A minibinder against a Eubacterium DUF3786 protein

The starting design is a 64-residue minibinder with two helices, the second lying along a mostly helical face of its target, a DUF3786 domain-containing protein from Eubacterium.

Target sequence: MYDYMKSRPEEGAYRGAFDESRRKLRALDPVVIEKNTGCAYDEKTGVFSLVCFGQPLMIPYPDGDVFFAGTAEKPEISWRLIALNYFSRAVELPLSGRWISYKDQPRGAVFYPNIRKNVIEPMGVFYDRCDPEILKASLPEIGFSIIPDKADLCAQGFFAPRIPARIQFWAGDEDFPGAFQLLFDATISDQMHIEDSVALCNLVADLLQEQYYLKLKKTADDDR

Starting design: MSQDEKDLIEFRKKMSEGFEELEEYLDNGEPSYLTESAYQRGKLYLRLIDIVLLQMERKRRRKQ

Predicted complex (target, then binder):
Amino acid sequence: MYDYMKSRPEEGAYRGAFDESRRKLRALDPVVIEKNTGCAYDEKTGVFSLVCFGQPLMIPYPDGDVFFAGTAEKPEISWRLIALNYFSRAVELPLSGRWISYKDQPRGAVFYPNIRKNVIEPMGVFYDRCDPEILKASLPEIGFSIIPDKADLCAQGFFAPRIPARIQFWAGDEDFPGAFQLLFDATISDQMHIEDSVALCNLVADLLQEQYYLKLKKTADDDR
Amino acid sequence: MSQDEKDLIEFRKKMSEGFEELEEYLDNGEPSYLTESAYQRGKLYLRLIDIVLLQMERKRRRKQ
């Protein structure tokens, strides 16, 4: 578990969002939620399981809390909210297999300037600073599998069974910094409100950067 | 240690102080789209600086 991922209080605007999500969750039978989400419910313990970018999470029903599995610790507040919203709002719809950029979502162009400044551009700069072997070694630890692609590095992970994410990196040159692209299955807008997808992009960037840093730090410590 | 490395350490310290104030504001105030965006950006760039500093340290060690 990562220190930067510790929870903040649900006060204010987050409280309303959590309350609404919990109302929607409780209106559904766990069997329906299993079908909608593709996530298993354990009747003996009363919890749903979600492996989110390689991180096992547990979501008690009907309470609608989100914990790192086997602990009392909670993910960061926006991560908790979008995970909970997945359980309360997902639909039983197969993946299309068609990959789109963030801005290609319905209303995506409205939020894309934020995503460009907070995720796309900084992650390109991040890639230019990476040791590529350390970065590649860090990806399985956050549930990303490397796949062949035109990009210098391409990998796929899952926020949830119905929400895969694909990342692409290109090395920079004298004229341009490195580049990063984040792709989703075209059905993402059916599984997630556009505002939640902002938090999803932030989460991907956070996990990539933090896991790389931890791996780099361990490598530096071992060089001693 | 180079002057560039010393300057970056000092810059990182000043950024971190401002970031801690933003974190306290978010913990005790009403978050907004703008303040959450500033938090996310600050977090990513602070960690980028940490990565650069660690790479500088590794290069120094390997030269010796």
């Amino acid at each position: 578990m990562y220190d930067y991922m510790k929870s903040r209080p649900e006060e204010g605007a987050y409280r309303g969002a959590f309350d609404e999500s919990r109302r929607k969750l409780r209106a559904l039978d766990p069997v329906v939620i299993e079908k909608n989400t593709g996530c298993a419910y354990d009747e003996k313990t009363g919890v749903f399981s979600l492996v989110c970018f390689g991180q096992p999470l547990m979501i008690p029903y009907p309470d609608g809390d989100v914990f790192f599995a086997g602990t009392a610790e909670k993910p960061e507040i926006s991560w908790r909210l979008i995970a909970l919203n997945y359980f309360s709002r997902a639909v039983e719809l197969p993946l299309s297999g068609r990959w789109i950029s963030y801005k290609d979502q319905p209303r995506g162009a409205v939020f894309y300037p934020n995503i460009r400044k907070n995720v796309i551009e900084p992650m390109g700069v991040f890639y230019d600073r990476c040791d590529p072997e350390i970065l590649k070694a860090s990806l399985p630890e956050i549930g990303f599998s490397i796949i062949p692609d035109k990009a210098d590095l391409c990998a796929q992970g899952f926020f949830a069974p119905r929400i895969p994410a694909r990342i692409q990196f290109w090395a920079g040159d004298e004229d341009f910094p490195g580049a990063f692209q984040l792709l989703f299955d075209a059905t993402i807008s059916d599984q997630m409100h556009i505002e939640d997808s902002v938090a999803l992009c932030n989460l991907v960037a956070d996990l990539l950067q933090e896991q790389y840093y931890l791996k780099l730090k361990k490598t530096a410590d071992d060089d001693r | 240690m180079s002057q560039d490395e010393k300057d970056l350490i000092e810059f990182r310290k000043k950024m971190s102080e401002g970031f801690e104030e933003l974190e306290e504001y978010l913990d005790n105030g009403e978050p907004s789209y703008l303040t959450e965006s500033a938090y996310q950006r600050g977090k990513l760039y602070l960690r980028l600086i940490d990565i650069v500093l660690l790479q500088m340290e590794r290069k120094r060690r390997r030269k010796q």

Midway along helix 2, the binder's Leu44, Leu48 and Ile51 rest on a hydrophobic stretch that includes target Pro122, Phe126, Tyr212 and Tyr213, with polar and charged contacts around them. All structures and outcomes here come from computation, not from measurement. Each round edits the parent sequence, meaning the best design so far, and edited residues always belong to the binder.

Round 1. Q: Serine goes in place of Leu44, which touches target Pro122, Ala205 and Gln209. Is that any cause for concern?

A: Yes, binding is predicted to worsen, and the edit is dropped. No reliable pose emerges, but serine is probably too small and polar to cover the surface that leucine does.

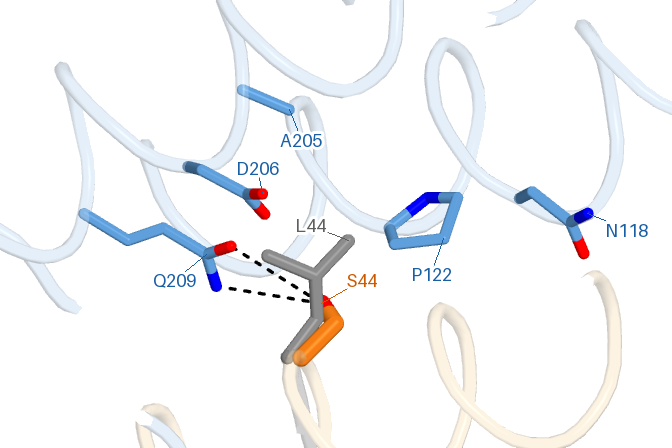
Serine (orange) in place of Leu44 (gray), with target Asn118, Pro122, Ala205, Asp206 and Gln209 in blue. These views use one predicted model apiece and draw its polar contacts as dashes; the description keeps to bonds found in a majority of the models.

Round 2. Q: Tyrosine goes in place of Pro31, a loop residue without steady target contact, and valine in place of Ile51, which sits against target Phe126, Tyr212 and Tyr213. Is predicted affinity enhanced over the parent sequence?

A: No, it is predicted to diminish, so neither edit stays. The binder's placement becomes uncertain. Valine may underfill the aromatic pocket, or the loop may need proline's rigidity.

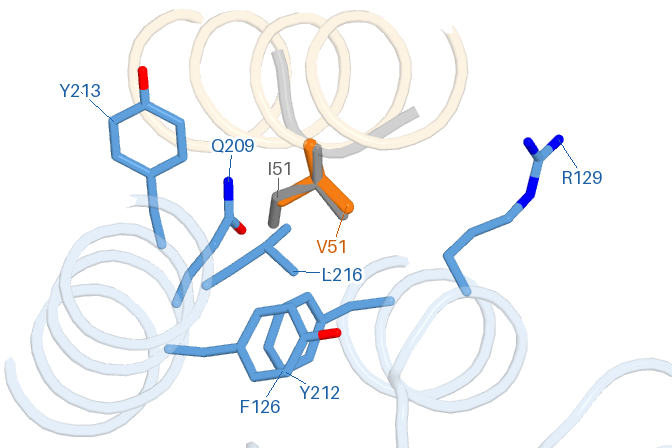
Valine in place of Ile51, near target Phe126, Tyr212 and Tyr213.

Round 3. Q: Asparagine goes in place of Glu36, which forms a salt bridge with target Arg8 and a hydrogen bond with Tyr14. Tighter, looser or the same?

A: Tighter, by prediction, and the edit carries forward. Asn36 only grazes target Tyr14, while binder Leu48 gains contact with target Val125. Giving up the salt bridge may let helix 2 settle better farther along.

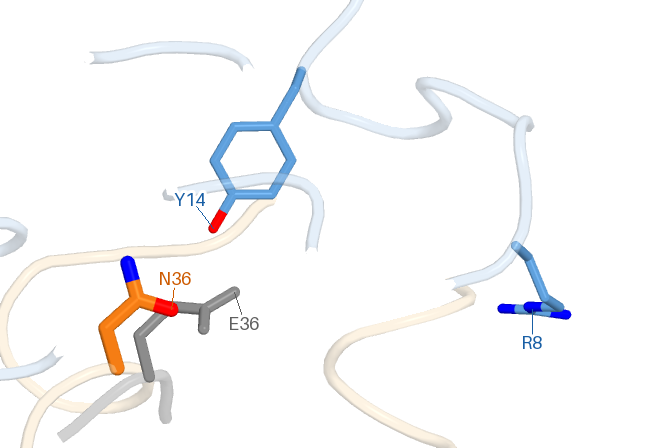
Asparagine in place of Glu36, with target Arg8 and Tyr14.

Round 4. Q: Tyrosine goes in place of Leu46, which has no steady partner, and threonine in place of Val52, which leans on target Arg129. Does this reduce predicted affinity?

A: No, predicted affinity rises greatly, and both edits join the parent sequence. Tyr46 stays off the interface, while Thr52, shaped like valine but bearing a hydroxyl, adds a hydrogen bond to Arg129. On binder helix 1, Asp4 and Asp7 gain salt bridges to that arginine and Phe11 meets target Val125, though contacts with target Arg8, Ala13 and Asn114 are lost. The network around Arg129 plausibly explains the gain, but neither edit is tested alone.

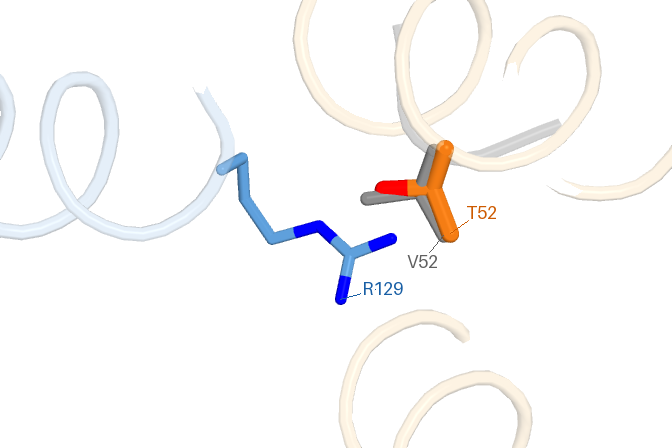
Threonine in place of Val52, beside target Arg129.

Round 5. Q: Say we put proline in place of Glu21, which pairs with target Lys117, and alanine in place of Ile51, now nestled among target Phe126, Tyr212, Tyr213 and Leu216. Gain, loss or no real change?

A: A large predicted loss, and the parent sequence stands. There is no dependable pose to inspect. Proline could disrupt helix 1, and alanine would leave much of the pocket empty.

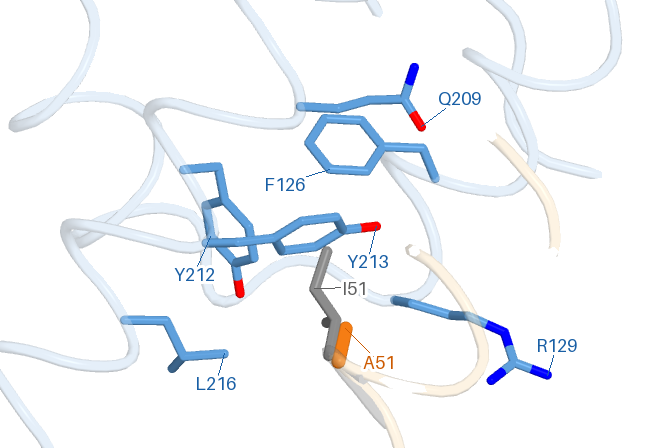
Alanine in place of Ile51, among target Phe126, Tyr212, Tyr213 and Leu216.

Round 6. Q: Phenylalanine goes in place of Tyr33, which lies against target Phe111, Glu195 and Val198, and glutamate in place of Asn36, which brushes target Tyr14, Ser78 and Asn202. Need we worry about binding?

A: Yes, it is predicted to worsen sharply, and both edits are discarded. Phe33 touches target Asn114 instead. Glu36 regains target Arg8 and Tyr14 but sits near the like-charged Glu76, and helix 1 loses its links to target Arg129 and Val125. This fits round 3 in disfavoring glutamate here, although the missing tyrosine hydroxyl may also matter.

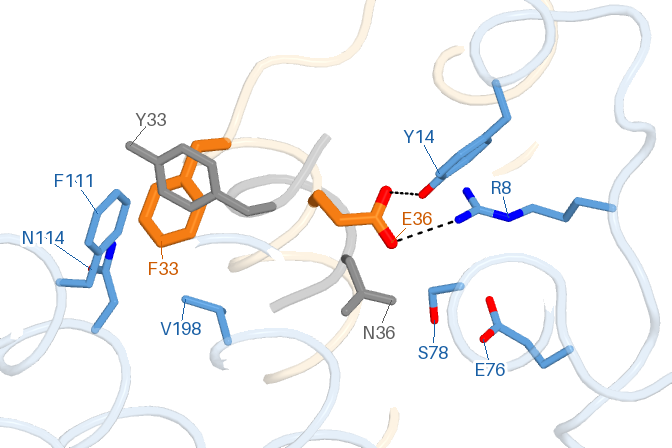
Phenylalanine in place of Tyr33 and glutamate in place of Asn36, with target Arg8, Tyr14, Glu76, Phe111 and Asn114.

Round 7. Q: Tryptophan goes in place of Tyr33, beside target Phe111, Glu195 and Val198, and valine in place of Ile51, in the aromatic pocket. Does this variant improve on the parent sequence?

A: No, computed affinity is greatly diminished, and the pair is set aside. No trustworthy placement is found. Tryptophan may be too bulky, valine too short, or both.

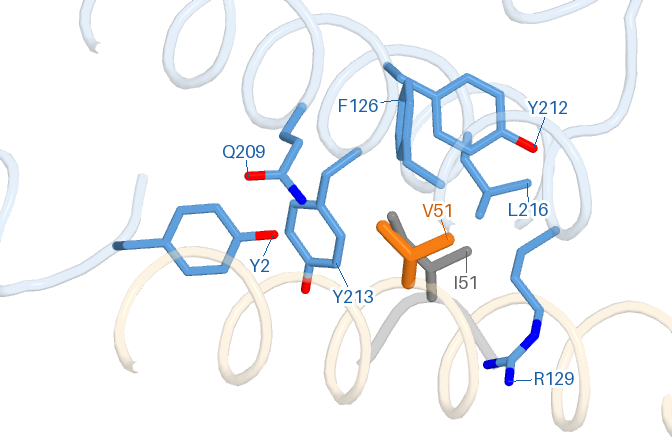
Valine in place of Ile51, with target Phe126, Tyr212, Tyr213 and Leu216.

Round 8. Q: Glutamine goes in place of Arg41, which touches target Asn118 and the like-charged Lys117, and valine in place of the pocket residue Ile51. What is the verdict: tighter, looser or the same?

A: Much looser, as modelled, so nothing is kept. The pose is again uncertain. Valine is a recurring suspect, but it always comes with another edit, so its own cost is unknown.

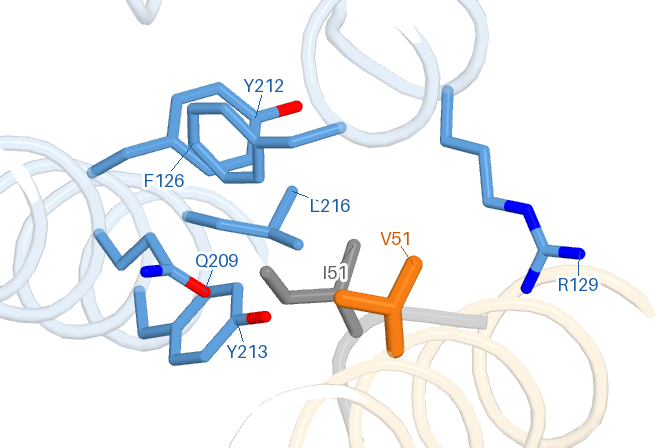
Valine in place of Ile51, alongside target Phe126, Arg129, Tyr212 and Tyr213.

Round 9. Q: Serine goes in place of Asp7, which pairs with target Arg129, and glutamate in place of Tyr45, which covers target Pro122. Does expected affinity fall?

A: Yes, it is predicted to fall steeply, and the parent sequence stays. Neither new residue holds a steady contact. Binder Asp4 and Phe11 also let go, although Glu57 gains a salt bridge to target Arg224. Losing a charge pair and an aromatic surface together probably loosens the hold of helix 1.

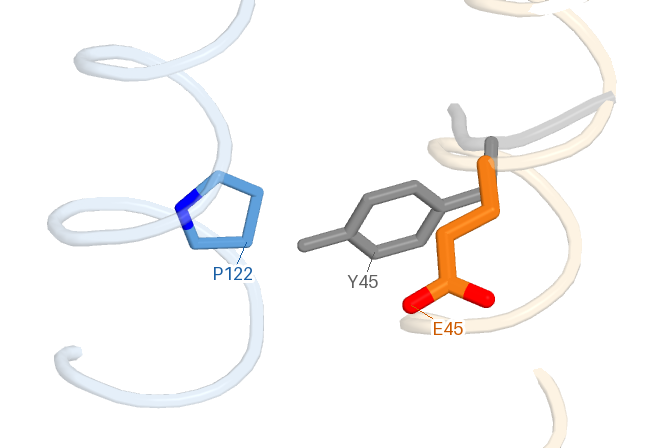
Glutamate in place of Tyr45, with target Pro122.

Round 10. Q: Suppose we put tyrosine in place of Gln40, which touches target Asn202 and hydrogen-bonds to Asp206, and glutamate in place of Asp50, which rests on target Tyr213. Gain, loss or no real change?

A: A predicted gain, and both edits carry forward. Tyr40 still touches Asn202 and Asp206 but now hydrogen-bonds to target Glu76. Glu50 stays on Tyr213, and binder Lys43 settles against Asp206. The ring's reach and breadth offer a likely reason, though the longer acid may contribute.

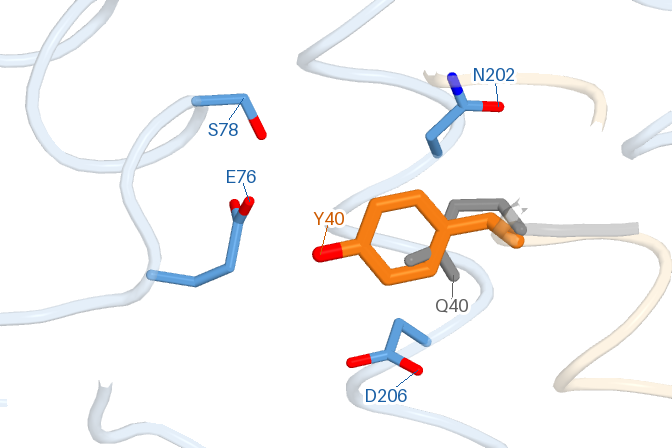
Tyrosine in place of Gln40, with target Glu76, Ser78, Asn202 and Asp206.

Round 11. Q: Methionine goes in place of Phe11, which contacts target Val125 and Arg129, and phenylalanine in place of Arg47, which lies along target Gln209 and Tyr213 and pairs with Glu210. Should that concern us?

A: Yes, predicted binding is far worse, and neither edit survives. Met11 keeps Arg129 but misses Val125, while Phe47 keeps its neighbors without the salt bridge. Binder Arg41 also loses its hydrogen bond to target Asn118. Both the lost ring and the lost charge may count.

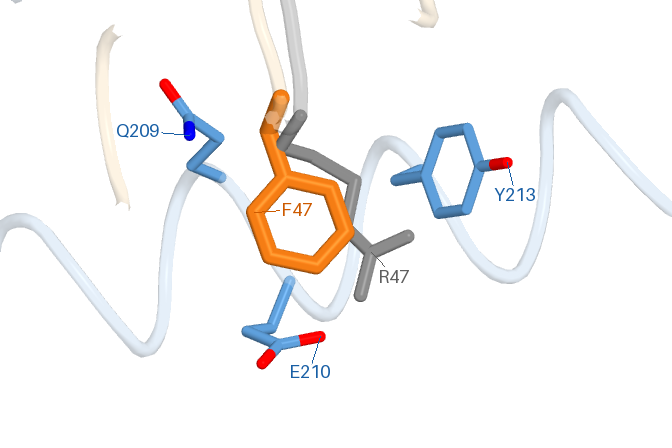
Phenylalanine in place of Arg47, with target Gln209, Glu210 and Tyr213.

Round 12. Q: Glutamate goes in place of Arg41, which touches target Lys117, Asn118 and Pro122, and histidine in place of Arg58, which crosses target Leu216 and Ala220 to pair with Asp223. Is modelled affinity enhanced?

A: No, it is predicted to drop greatly, and the edits are rejected. Without a credible pose, contacts cannot explain why. An acid near Lys117 looks attractive, but either shorter side chain may forfeit packing that arginine provides.

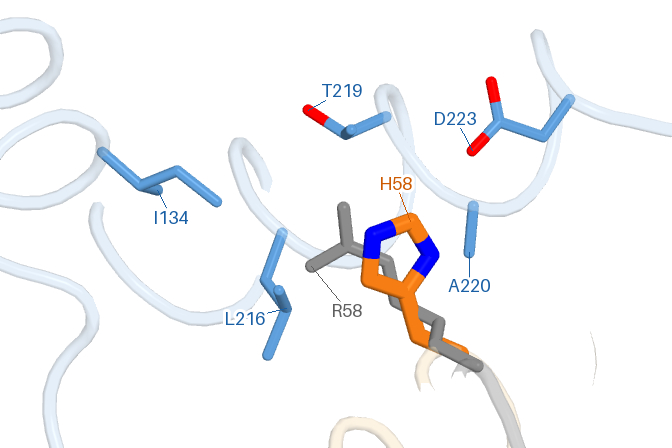
Histidine in place of Arg58, near target Leu216, Ala220 and Asp223.

Round 13. Q: Glutamate goes in place of Ile51, which contacts target Phe126, Tyr212, Tyr213 and Leu216. Tighter, looser or unchanged?

A: Far looser in the prediction, so isoleucine stays. No clear pose results, but this lone edit shows that the position matters. Burying a charge among hydrophobic side chains is probably costly.

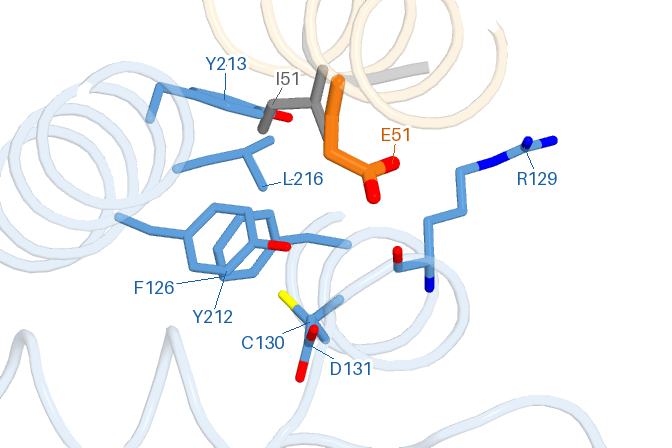
Glutamate in place of Ile51, with target Phe126, Tyr212, Tyr213 and Leu216.

Round 14. Q: Asparagine goes in place of Asp4 and glutamine in place of Arg47, which form salt bridges with target Arg129 and Glu210 respectively. Does this lower computed affinity?

A: Yes, the predicted reduction is large, and the parent sequence holds. Gln47 hydrogen-bonds to Glu210 but leaves target Tyr213. Asn4 has no steady partner, and binder Asp7 and Phe11 disengage too. Neutral amides seem poor substitutes for one or both charges.

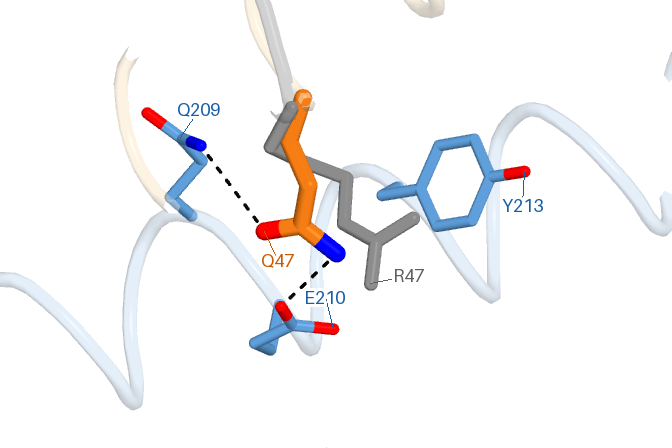
Glutamine in place of Arg47, beside target Gln209, Glu210 and Tyr213.

Round 15. Q: Say we put phenylalanine in place of Ile51, amid target Phe126, Tyr212, Tyr213 and Leu216. Gain, loss or no real change?

A: A predicted loss, milder than with glutamate, and the edit is dropped. Phe51 keeps the aromatic partners but trades Leu216 for target Gln209. Binder Leu54 leaves target Ala220, and Gln55 loses its hydrogen bond to the backbone of target Arg129, suggesting that the bulkier ring displaces the next helical turn.

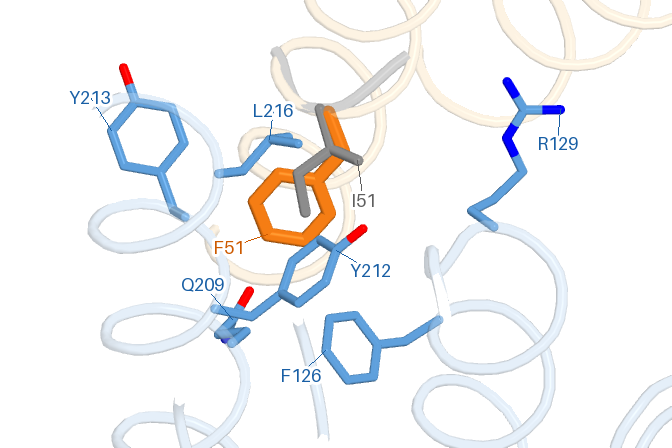
Phenylalanine in place of Ile51, with target Phe126, Gln209, Tyr212, Tyr213 and Leu216.

Round 16. Q: Lysine goes in place of Asp4, which pairs with target Arg129, and asparagine in place of Arg41, which spans target Lys117, Asn118 and Pro122. Is there reason to worry?

A: Yes, binding is predicted to be much weaker, and neither edit is kept. Asn41 touches only Asn118. Lys4 finds no steady contact, and binder Asp7 and Phe11 lose theirs, while contacts return at target Arg8, Ala13 and Tyr14. Repulsion from Arg129 and shorter reach at position 41 could both contribute.

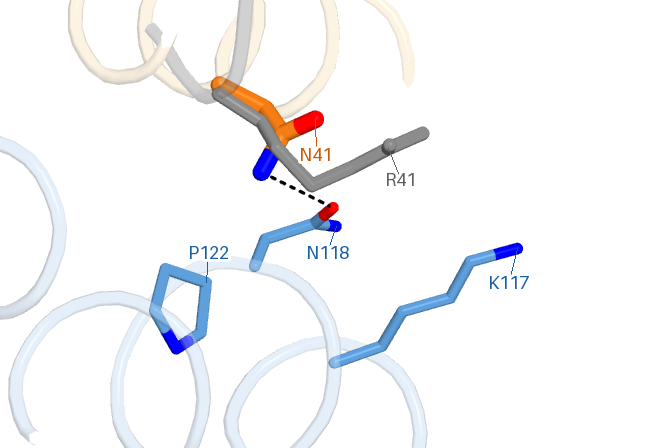
Asparagine in place of Arg41, with target Lys117, Asn118 and Pro122.

The best design overall comes from round 10. It carries Asn36, Tyr40, Tyr46, Glu50 and Thr52, has a confidently modelled interface, and is predicted to bind far better than the start.

Final design: MSQDEKDLIEFRKKMSEGFEELEEYLDNGEPSYLTNSAYYRGKLYYRLIEITLLQMERKRRRKQ

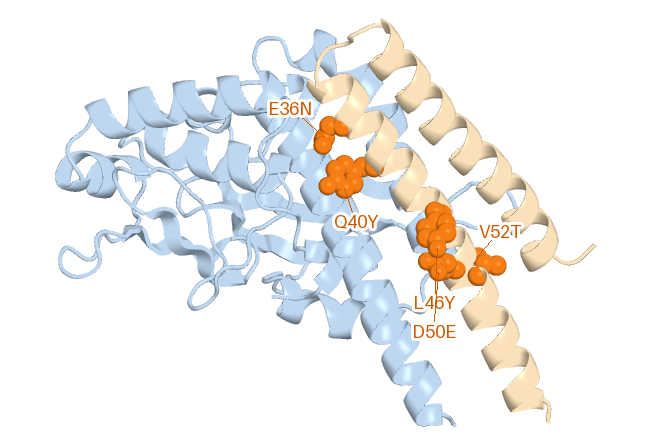
The final complex, with the target pale blue, the binder pale orange and side chains that differ from the start as orange spheres.

The predictions favor a hydrophobic center on binder helix 2: leucine at 44 over target Pro122, and isoleucine at 51 among target Phe126, Tyr212, Tyr213 and Leu216. Serine at 44 and glutamate or phenylalanine at 51 each do worse alone, and smaller residues at 51 do worse in every pairing tried.

Around target Arg129, the favored binder has aspartates at 4 and 7, phenylalanine at 11 and threonine at 52. Elsewhere it has asparagine at 36, tyrosines at 33, 40 and 45, and arginines at 41, 47 and 58, reaching target Asn118, Glu210 and Asp223 respectively. Except at 36, these preferences rest on paired edits and are less certain. The predictions argue against removing those charges, placing proline within helix 1, or regaining target Arg8 at the expense of the network around Arg129.